Mutating a minibinder against a Neisseria YclQ domain protein

The starting design was a 63-residue minibinder, modelled with its helix and several strands lying against a mostly helical patch of the target, the putative ABC transporter solute-binding protein YclQ domain protein from Neisseria. All structures and binding changes here were computed by a model, and none was measured.

Target sequence: MHLKDSAKERIDALAQIFGKQAEADKLKAEINASFEAAKAAALGKGLVILVNGGKMSAFGTGSHLGGWLHQDIGVPVADSSIKEKGNHGQPVTFEYIKKTNPDWLFVLDRSAAIGEEGKAAKDVLDNPLVAETTAWKKGQVVYLPPETYLAASGAQELLNASKQVTEAFNAAK

Starting binder: MKRKRRYVVIVKDPRGRRHVFVYDEKGNLLAAFFDPPFEALIKDIKLIAKEEDIEIYEEEVEQ

The binder's helix put Leu41, Ile45, Ile48 and Ala49 against a hydrophobic stretch formed by target Ile11, Leu14 and Phe18, while Val22, Ala31 and Phe33 on the strands covered target Ile17. Salt bridges joined Lys43 to target Glu157, Asp44 to target Arg10, and Asp53 to target Lys20. Throughout, target residues are labelled as such, and the rest belong to the binder.

1. With Ala31 to Gly, the binder's engagement with the target was predicted to be enhanced. Ala31, on the third strand, had rested against target Ile17, which the glycine only grazed, while nearby Phe33 gained contact with target Leu14. Removing the methyl group may have let the strand settle more favorably against the target helix. Gly31 was carried forward.

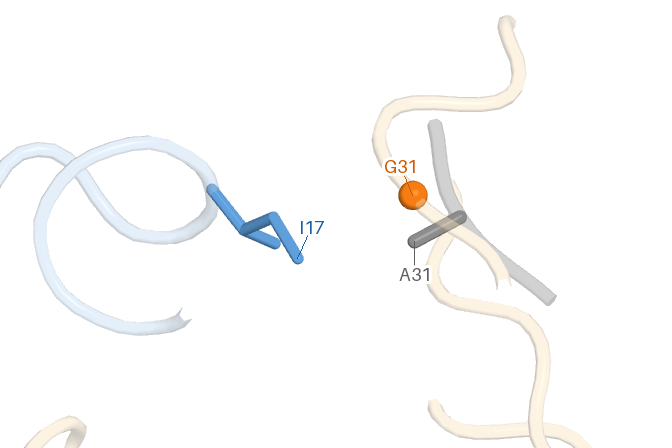
Ala31 to Gly beside target Ile17, with the old side chain in gray, the new residue in orange and the target in blue. Each close-up shows one of several predicted models, with close polar atoms joined by dashes; the description keeps to bonds found in a majority of the models.

2. A quick pass on Val22 to Ile predicted about the same binding. Both residues, on the second strand, lay against target Ile17 and Phe18, and the variant also brought Leu30 against target Ile17. There was apparently room for another carbon but little to gain from it, so Val22 stayed.

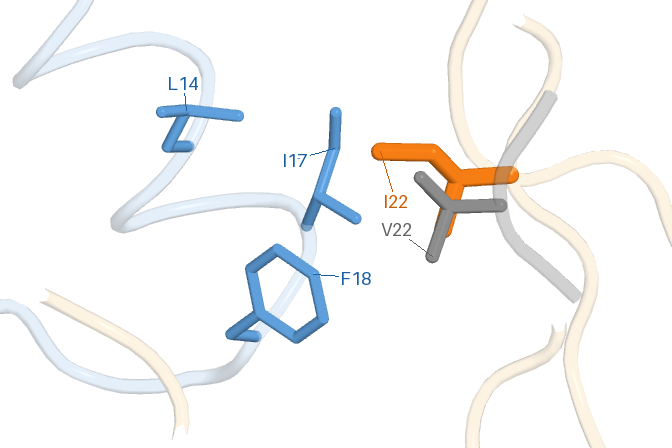
Val22 to Ile, with target Leu14, Ile17 and Phe18.

3. For the variant combining Glu51 to Asp and Glu52 to Tyr, the computed verdict was beneficial. Neither loop glutamate had made a lasting contact with the target. Asp51 now formed a salt bridge with target Lys20, while Tyr52 lay against target Phe18 and Lys20 and hydrogen-bonded to the backbone of that phenylalanine. Leu30 gained contact with target Ile17, and Arg6 lost its hydrogen bond to that residue's backbone. Drawing an idle loop into the interface plausibly explained the gain, though the credit could not be divided. Both mutations were kept.

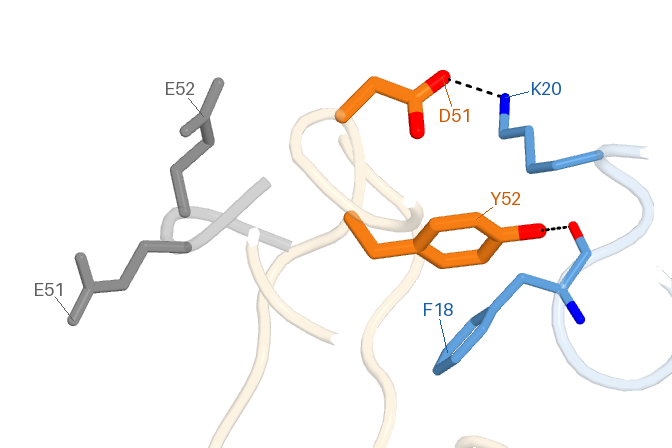
Glu51 to Asp and Glu52 to Tyr near target Phe18 and Lys20, with the old binder laid onto the new pose.

4. On this prediction, Lys43 to Arg made binding stronger. The lysine, on the helix, had touched target Ala151 and Glu157 as well as forming a salt bridge to the latter. Arginine kept only the salt bridge, so the contacts alone did not explain the gain, although a guanidinium group can pair with a carboxylate in a particularly favorable geometry. Arg43 became part of the best design so far.

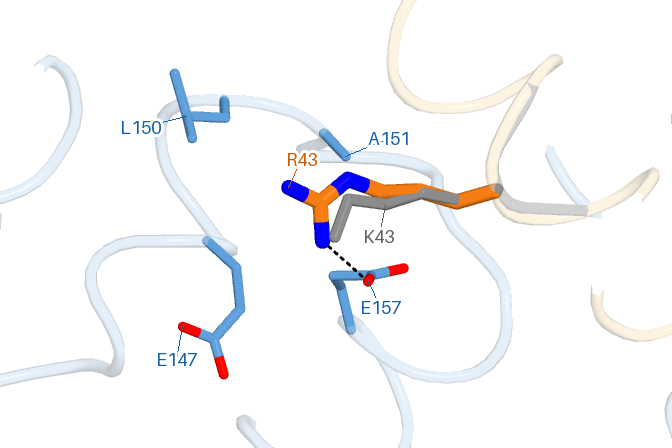
Lys43 to Arg, with target Glu147, Leu150, Ala151 and Glu157.

5. The model's comment on Ala49 to Ile was that it seemed to hurt binding badly. This helix alanine had sat against target Phe18. Isoleucine kept that contact and reached target Lys20, but Ile54 came away from target Phe18. A bulky, branched side chain probably crowded a spot suited to a methyl group. Ala49 was retained.

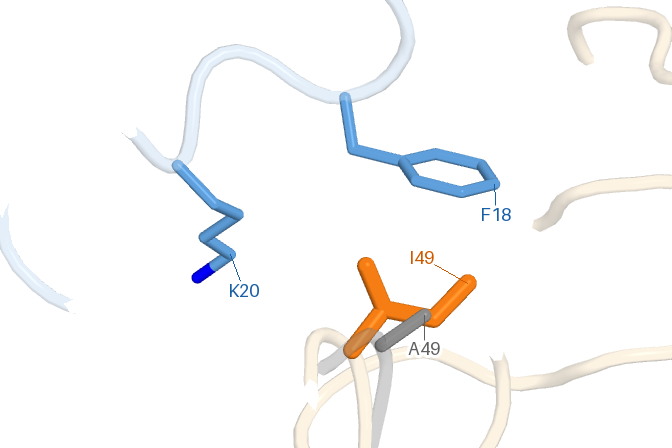
Ala49 to Ile beside target Phe18 and Lys20.

6. Per the model, Ala40 to Asn together with Leu41 to Pro lowered affinity sharply. Position 40 lost its contact with target Ala151, and position 41 kept target Arg10 but lost target Leu14. Further along the helix, Ile48 traded target Ile11 and Leu27 for target Ala24. Proline has less reach than leucine and can distort a helix, making it a reasonable suspect, but this variant could not separate the two mutations. Neither was kept.

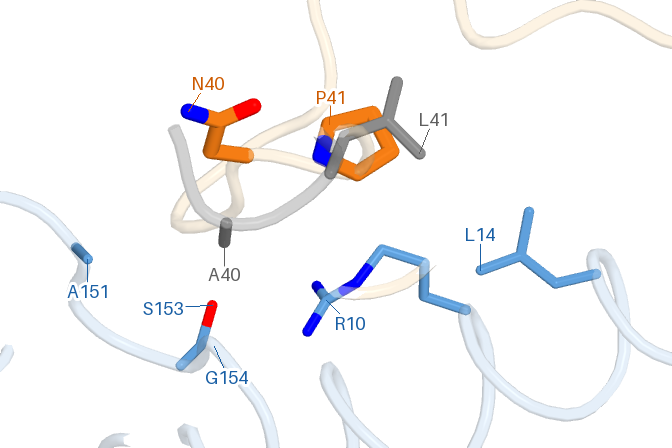
Ala40 to Asn and Leu41 to Pro, with target Arg10, Leu14 and Ala151.

7. When the binder took on Ile48 to Gln, its predicted engagement was impaired. From the helix, Ile48 had nestled among target Ile11, Leu14, Lys20 and Leu27. Glutamine still touched the first two and hydrogen-bonded to the backbone of target Ile11 and Ala15, but Leu47, Tyr52 and Ile54 all lost some packing. The new hydrogen bonds apparently did not repay the cost of putting an amide in a greasy site, and Ile48 stayed.

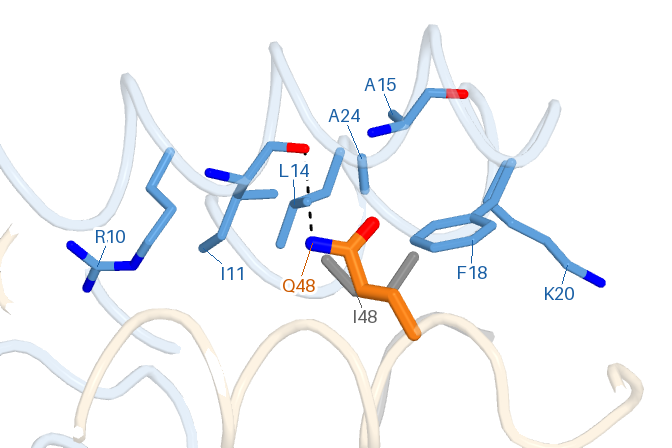
Ile48 to Gln among target Ile11, Leu14, Ala15 and Lys20.

8. In a quick computed pass, Glu39 to Gly seemed to hurt binding. Glu39, early in the helix, had leaned on target Leu150 and Ala151, whereas glycine merely brushed target Ala152. Arg43 gained a hydrogen bond to the backbone of target Ala152, and Asp44 was no longer near the like charge of target Glu157, but these changes did not compensate. Lost packing and glycine's low helix propensity were both plausible causes. The mutation was dropped.

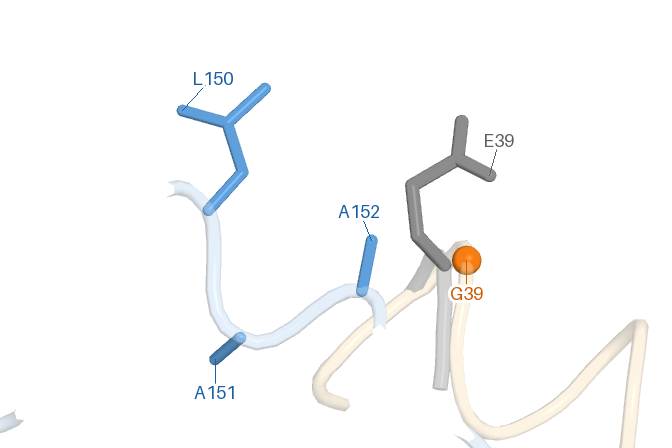
Glu39 to Gly, with target Leu150, Ala151 and Ala152.

9. The Asp51 to Tyr variant drew a predicted verdict of strongly detrimental. The loop's salt bridge to target Lys20 disappeared, and tyrosine found no stable partner. Elsewhere, Ile48 exchanged target Leu27 for target Phe18, and Asp44 picked up target Ile11. The result suggested that the charge pair mattered and that a neutral ring could not replace it. Asp51 remained.

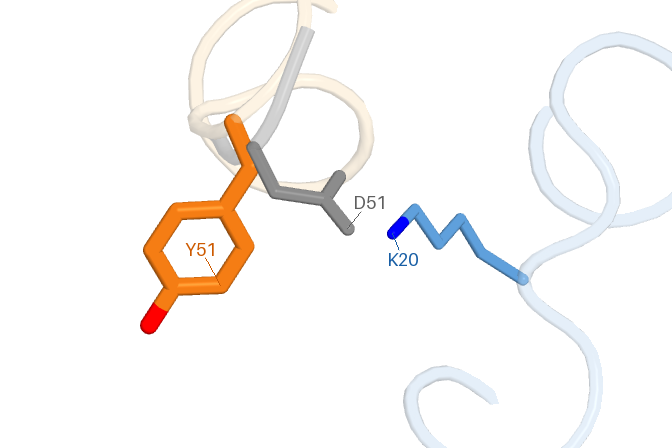
Asp51 to Tyr near target Lys20.

10. By this prediction, Arg6 to Val made binding little different. On the first strand, valine touched target Phe18 just as arginine had. Val22, Ile48 and Tyr52 shed some packing, with no clear overall cost. Arg6 had already lost its backbone hydrogen bond in variant 3, which may be why it was replaceable. The best design so far was unchanged.

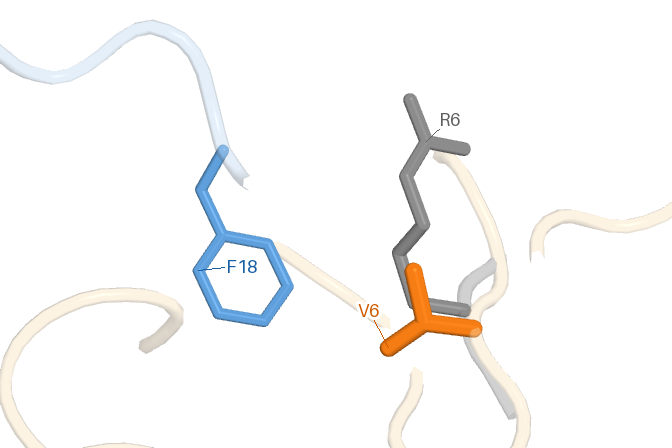
Arg6 to Val beside target Phe18.

11. The note on Arg6 to Tyr was that it seemed not to matter for predicted binding. Tyrosine also met target Phe18, while Ile48 lost touch with target Leu27. Since charged, branched and aromatic side chains all fared alike, the position appeared permissive. Arg6 was left in place.

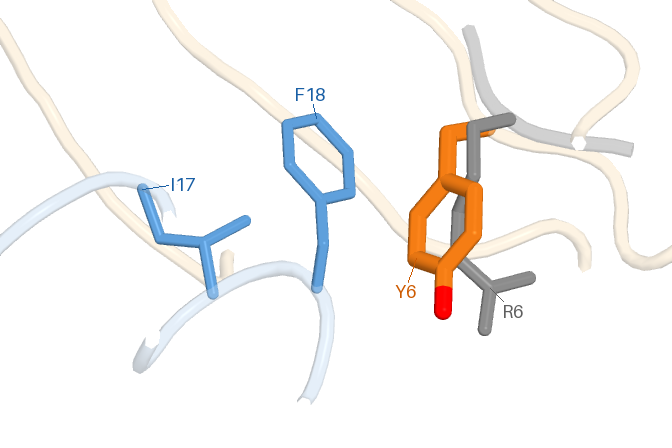
Arg6 to Tyr, with target Ile17 and Phe18.

12. According to the model, Ile45 to Ala greatly lowered affinity. In the middle of the helix, Ile45 had spanned target Leu14 and Phe18, and alanine reached only the leucine. Val22 also came off target Phe18, and packing shifted around Glu39, Ala40, Arg43 and Asp44. The smaller residue probably left a hollow in the hydrophobic center of the interface. Ile45 was kept.

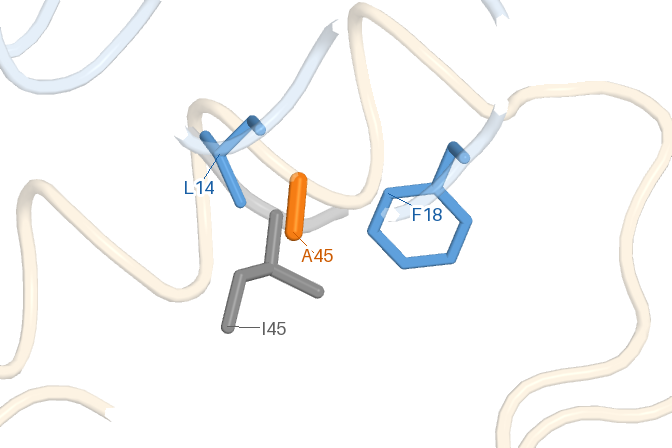
Ile45 to Ala opposite target Leu14 and Phe18.

13. With both Glu39 to Arg and Asp51 to Met, engagement was expected to be severely impaired. Arg39 touched target Ala152 in place of target Leu150 and Ala151, and Met51 gave up the salt bridge to target Lys20 for a glancing contact with target Leu27. Among other shifts, Ile45 lost target Phe18. Other substitutions at each position had already fared poorly alone, so either mutation could have contributed. Both were discarded.

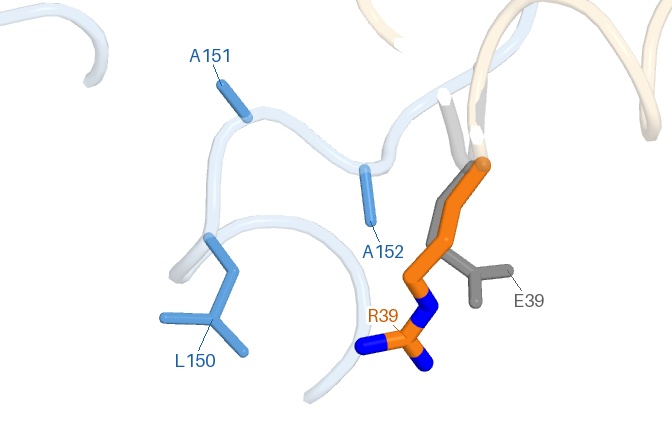
Glu39 to Arg, with target Leu150, Ala151 and Ala152.

14. A quick pass on Leu41 to Lys predicted a large loss of binding. The leucine had lain against target Arg10 and Leu14, but lysine scarcely reached the arginine, and Ile48 lost target Ile11. The likely trouble was a loss of hydrophobic packing combined with a positive charge placed near another. The proline-containing variant had also lost the contact with target Leu14. Leu41 stayed.

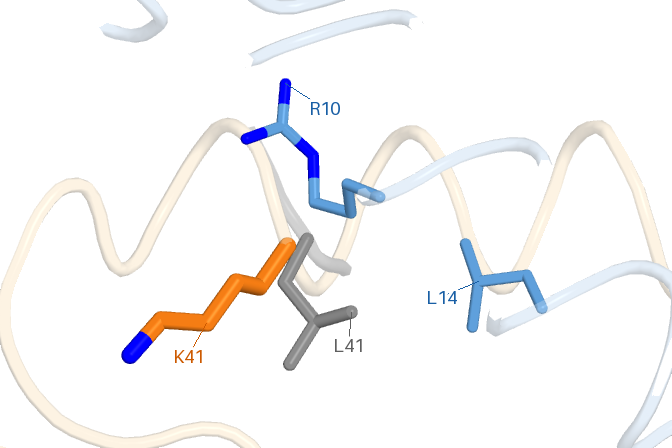
Leu41 to Lys beside target Arg10 and Leu14.

15. For Arg43 to Trp, the modelled verdict was detrimental. The salt bridge to target Glu157 was gone, and the indole made no persistent contact in its place. This suggested that arginine was useful for its charge pairing, which bulk alone could not supply. Arg43 was retained.

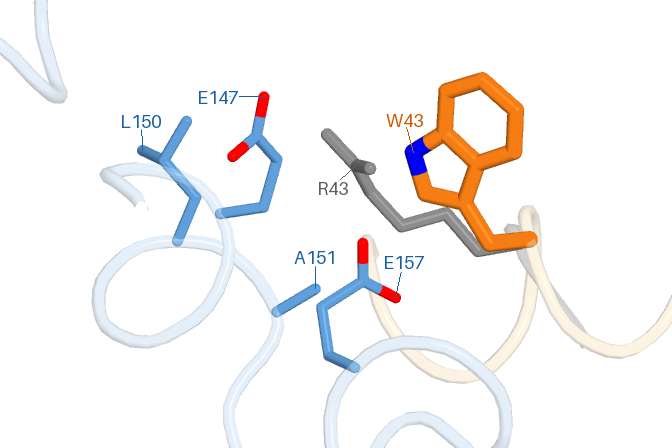
Arg43 to Trp, with target Glu147, Leu150, Ala151 and Glu157.

16. On this prediction, Ile48 to Arg made binding far weaker. The model could not place the variant reliably, so there were no trustworthy new contacts to compare. Given that isoleucine had packed among target Ile11, Leu14, Lys20 and Leu27, a long, positive side chain was presumably a poor match, in line with the glutamine result. The mutation was not kept.

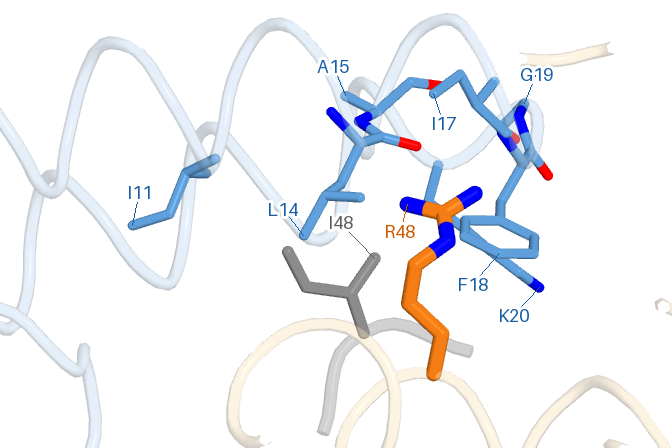
Ile48 to Arg laid onto the earlier design's pose, near target Ile11, Leu14, Phe18 and Lys20.

17. The model's comment on Phe33 to Leu plus Arg43 to Lys was that the pair seemed to hurt binding. Phe33 had covered target Ala13, Leu14 and Ile17, while leucine reached only the last. Lys43 touched target Glu157 without a salt bridge and hydrogen-bonded to the backbone of target Ala152. Leu30 and Glu39 also lost some packing. The drop fitted the preference for arginine in variant 4, but the leucine's share was unknown. Neither mutation was carried forward.

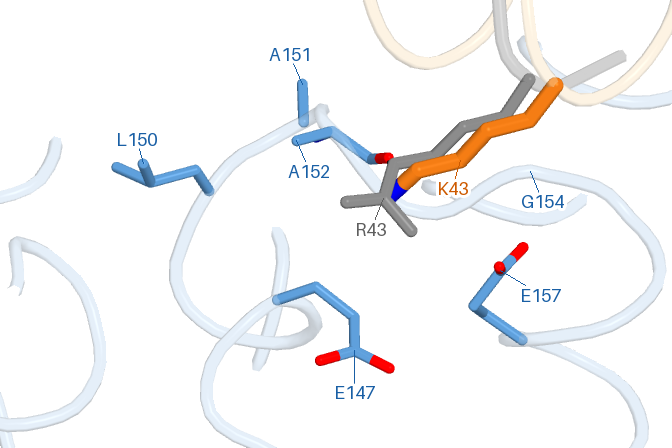
Arg43 to Lys, with target Ala151, Ala152 and Glu157.

18. Per the model, Phe33 to Arg probably did not alter affinity much. Arginine kept contact with target Ala13 and formed a salt bridge with target Glu9, but gave up target Leu14 and Ile17. Leu30 and Ile54 lost their packing too. The new charge pair may have roughly offset the lost hydrophobic contact, and Phe33 remained.

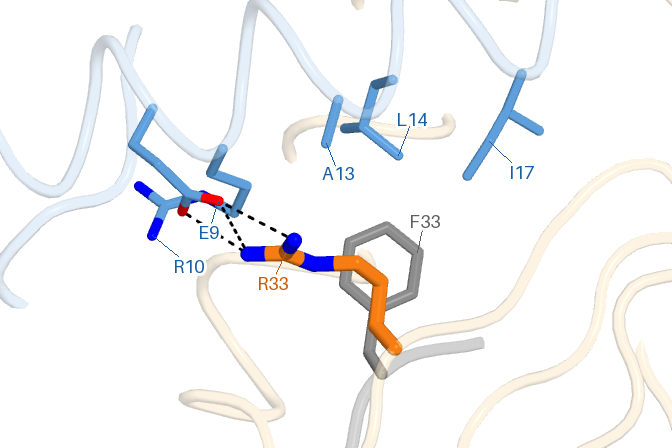
Phe33 to Arg, with target Glu9, Ala13, Leu14 and Ile17.

The best design overall was variant 4, which carried Ala31 to Gly, Lys43 to Arg, Glu51 to Asp and Glu52 to Tyr. It was predicted to bind far better than the starting design, and its interface was modelled with confidence.

Final binder: MKRKRRYVVIVKDPRGRRHVFVYDEKGNLLGAFFDPPFEALIRDIKLIAKDYDIEIYEEEVEQ

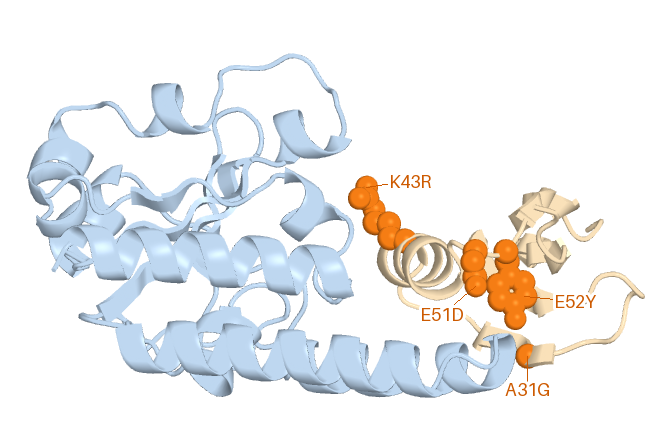
The final complex, with the target in pale blue, the binder in pale orange and the side chains that differ from the start as orange spheres.

For this target, the predictions favored a hydrophobic helix face over target Ile11, Leu14 and Phe18, with size matched to each spot: Leu41, Ile45 and Ile48 as large aliphatic residues and Ala49 as a small one. Around that center they favored complementary charges, with Arg43 facing target Glu157 and Asp51 facing target Lys20, along with a side chain at position 39 that reached target Leu150 and Ala151. Asp44 paired with target Arg10 and Tyr52 lay against target Phe18, although neither was tested alone. On the strands, glycine was preferred to alanine at position 31, while positions 6, 22 and 33 tolerated the single mutations tried.

On the same predictions, the things to avoid were polar or charged residues at positions 41 and 48, shrinking Ile45, enlarging Ala49, and giving up the salt bridge at position 43 or 51. Glycine or proline in the helix also warranted caution, although proline was only tried alongside another mutation.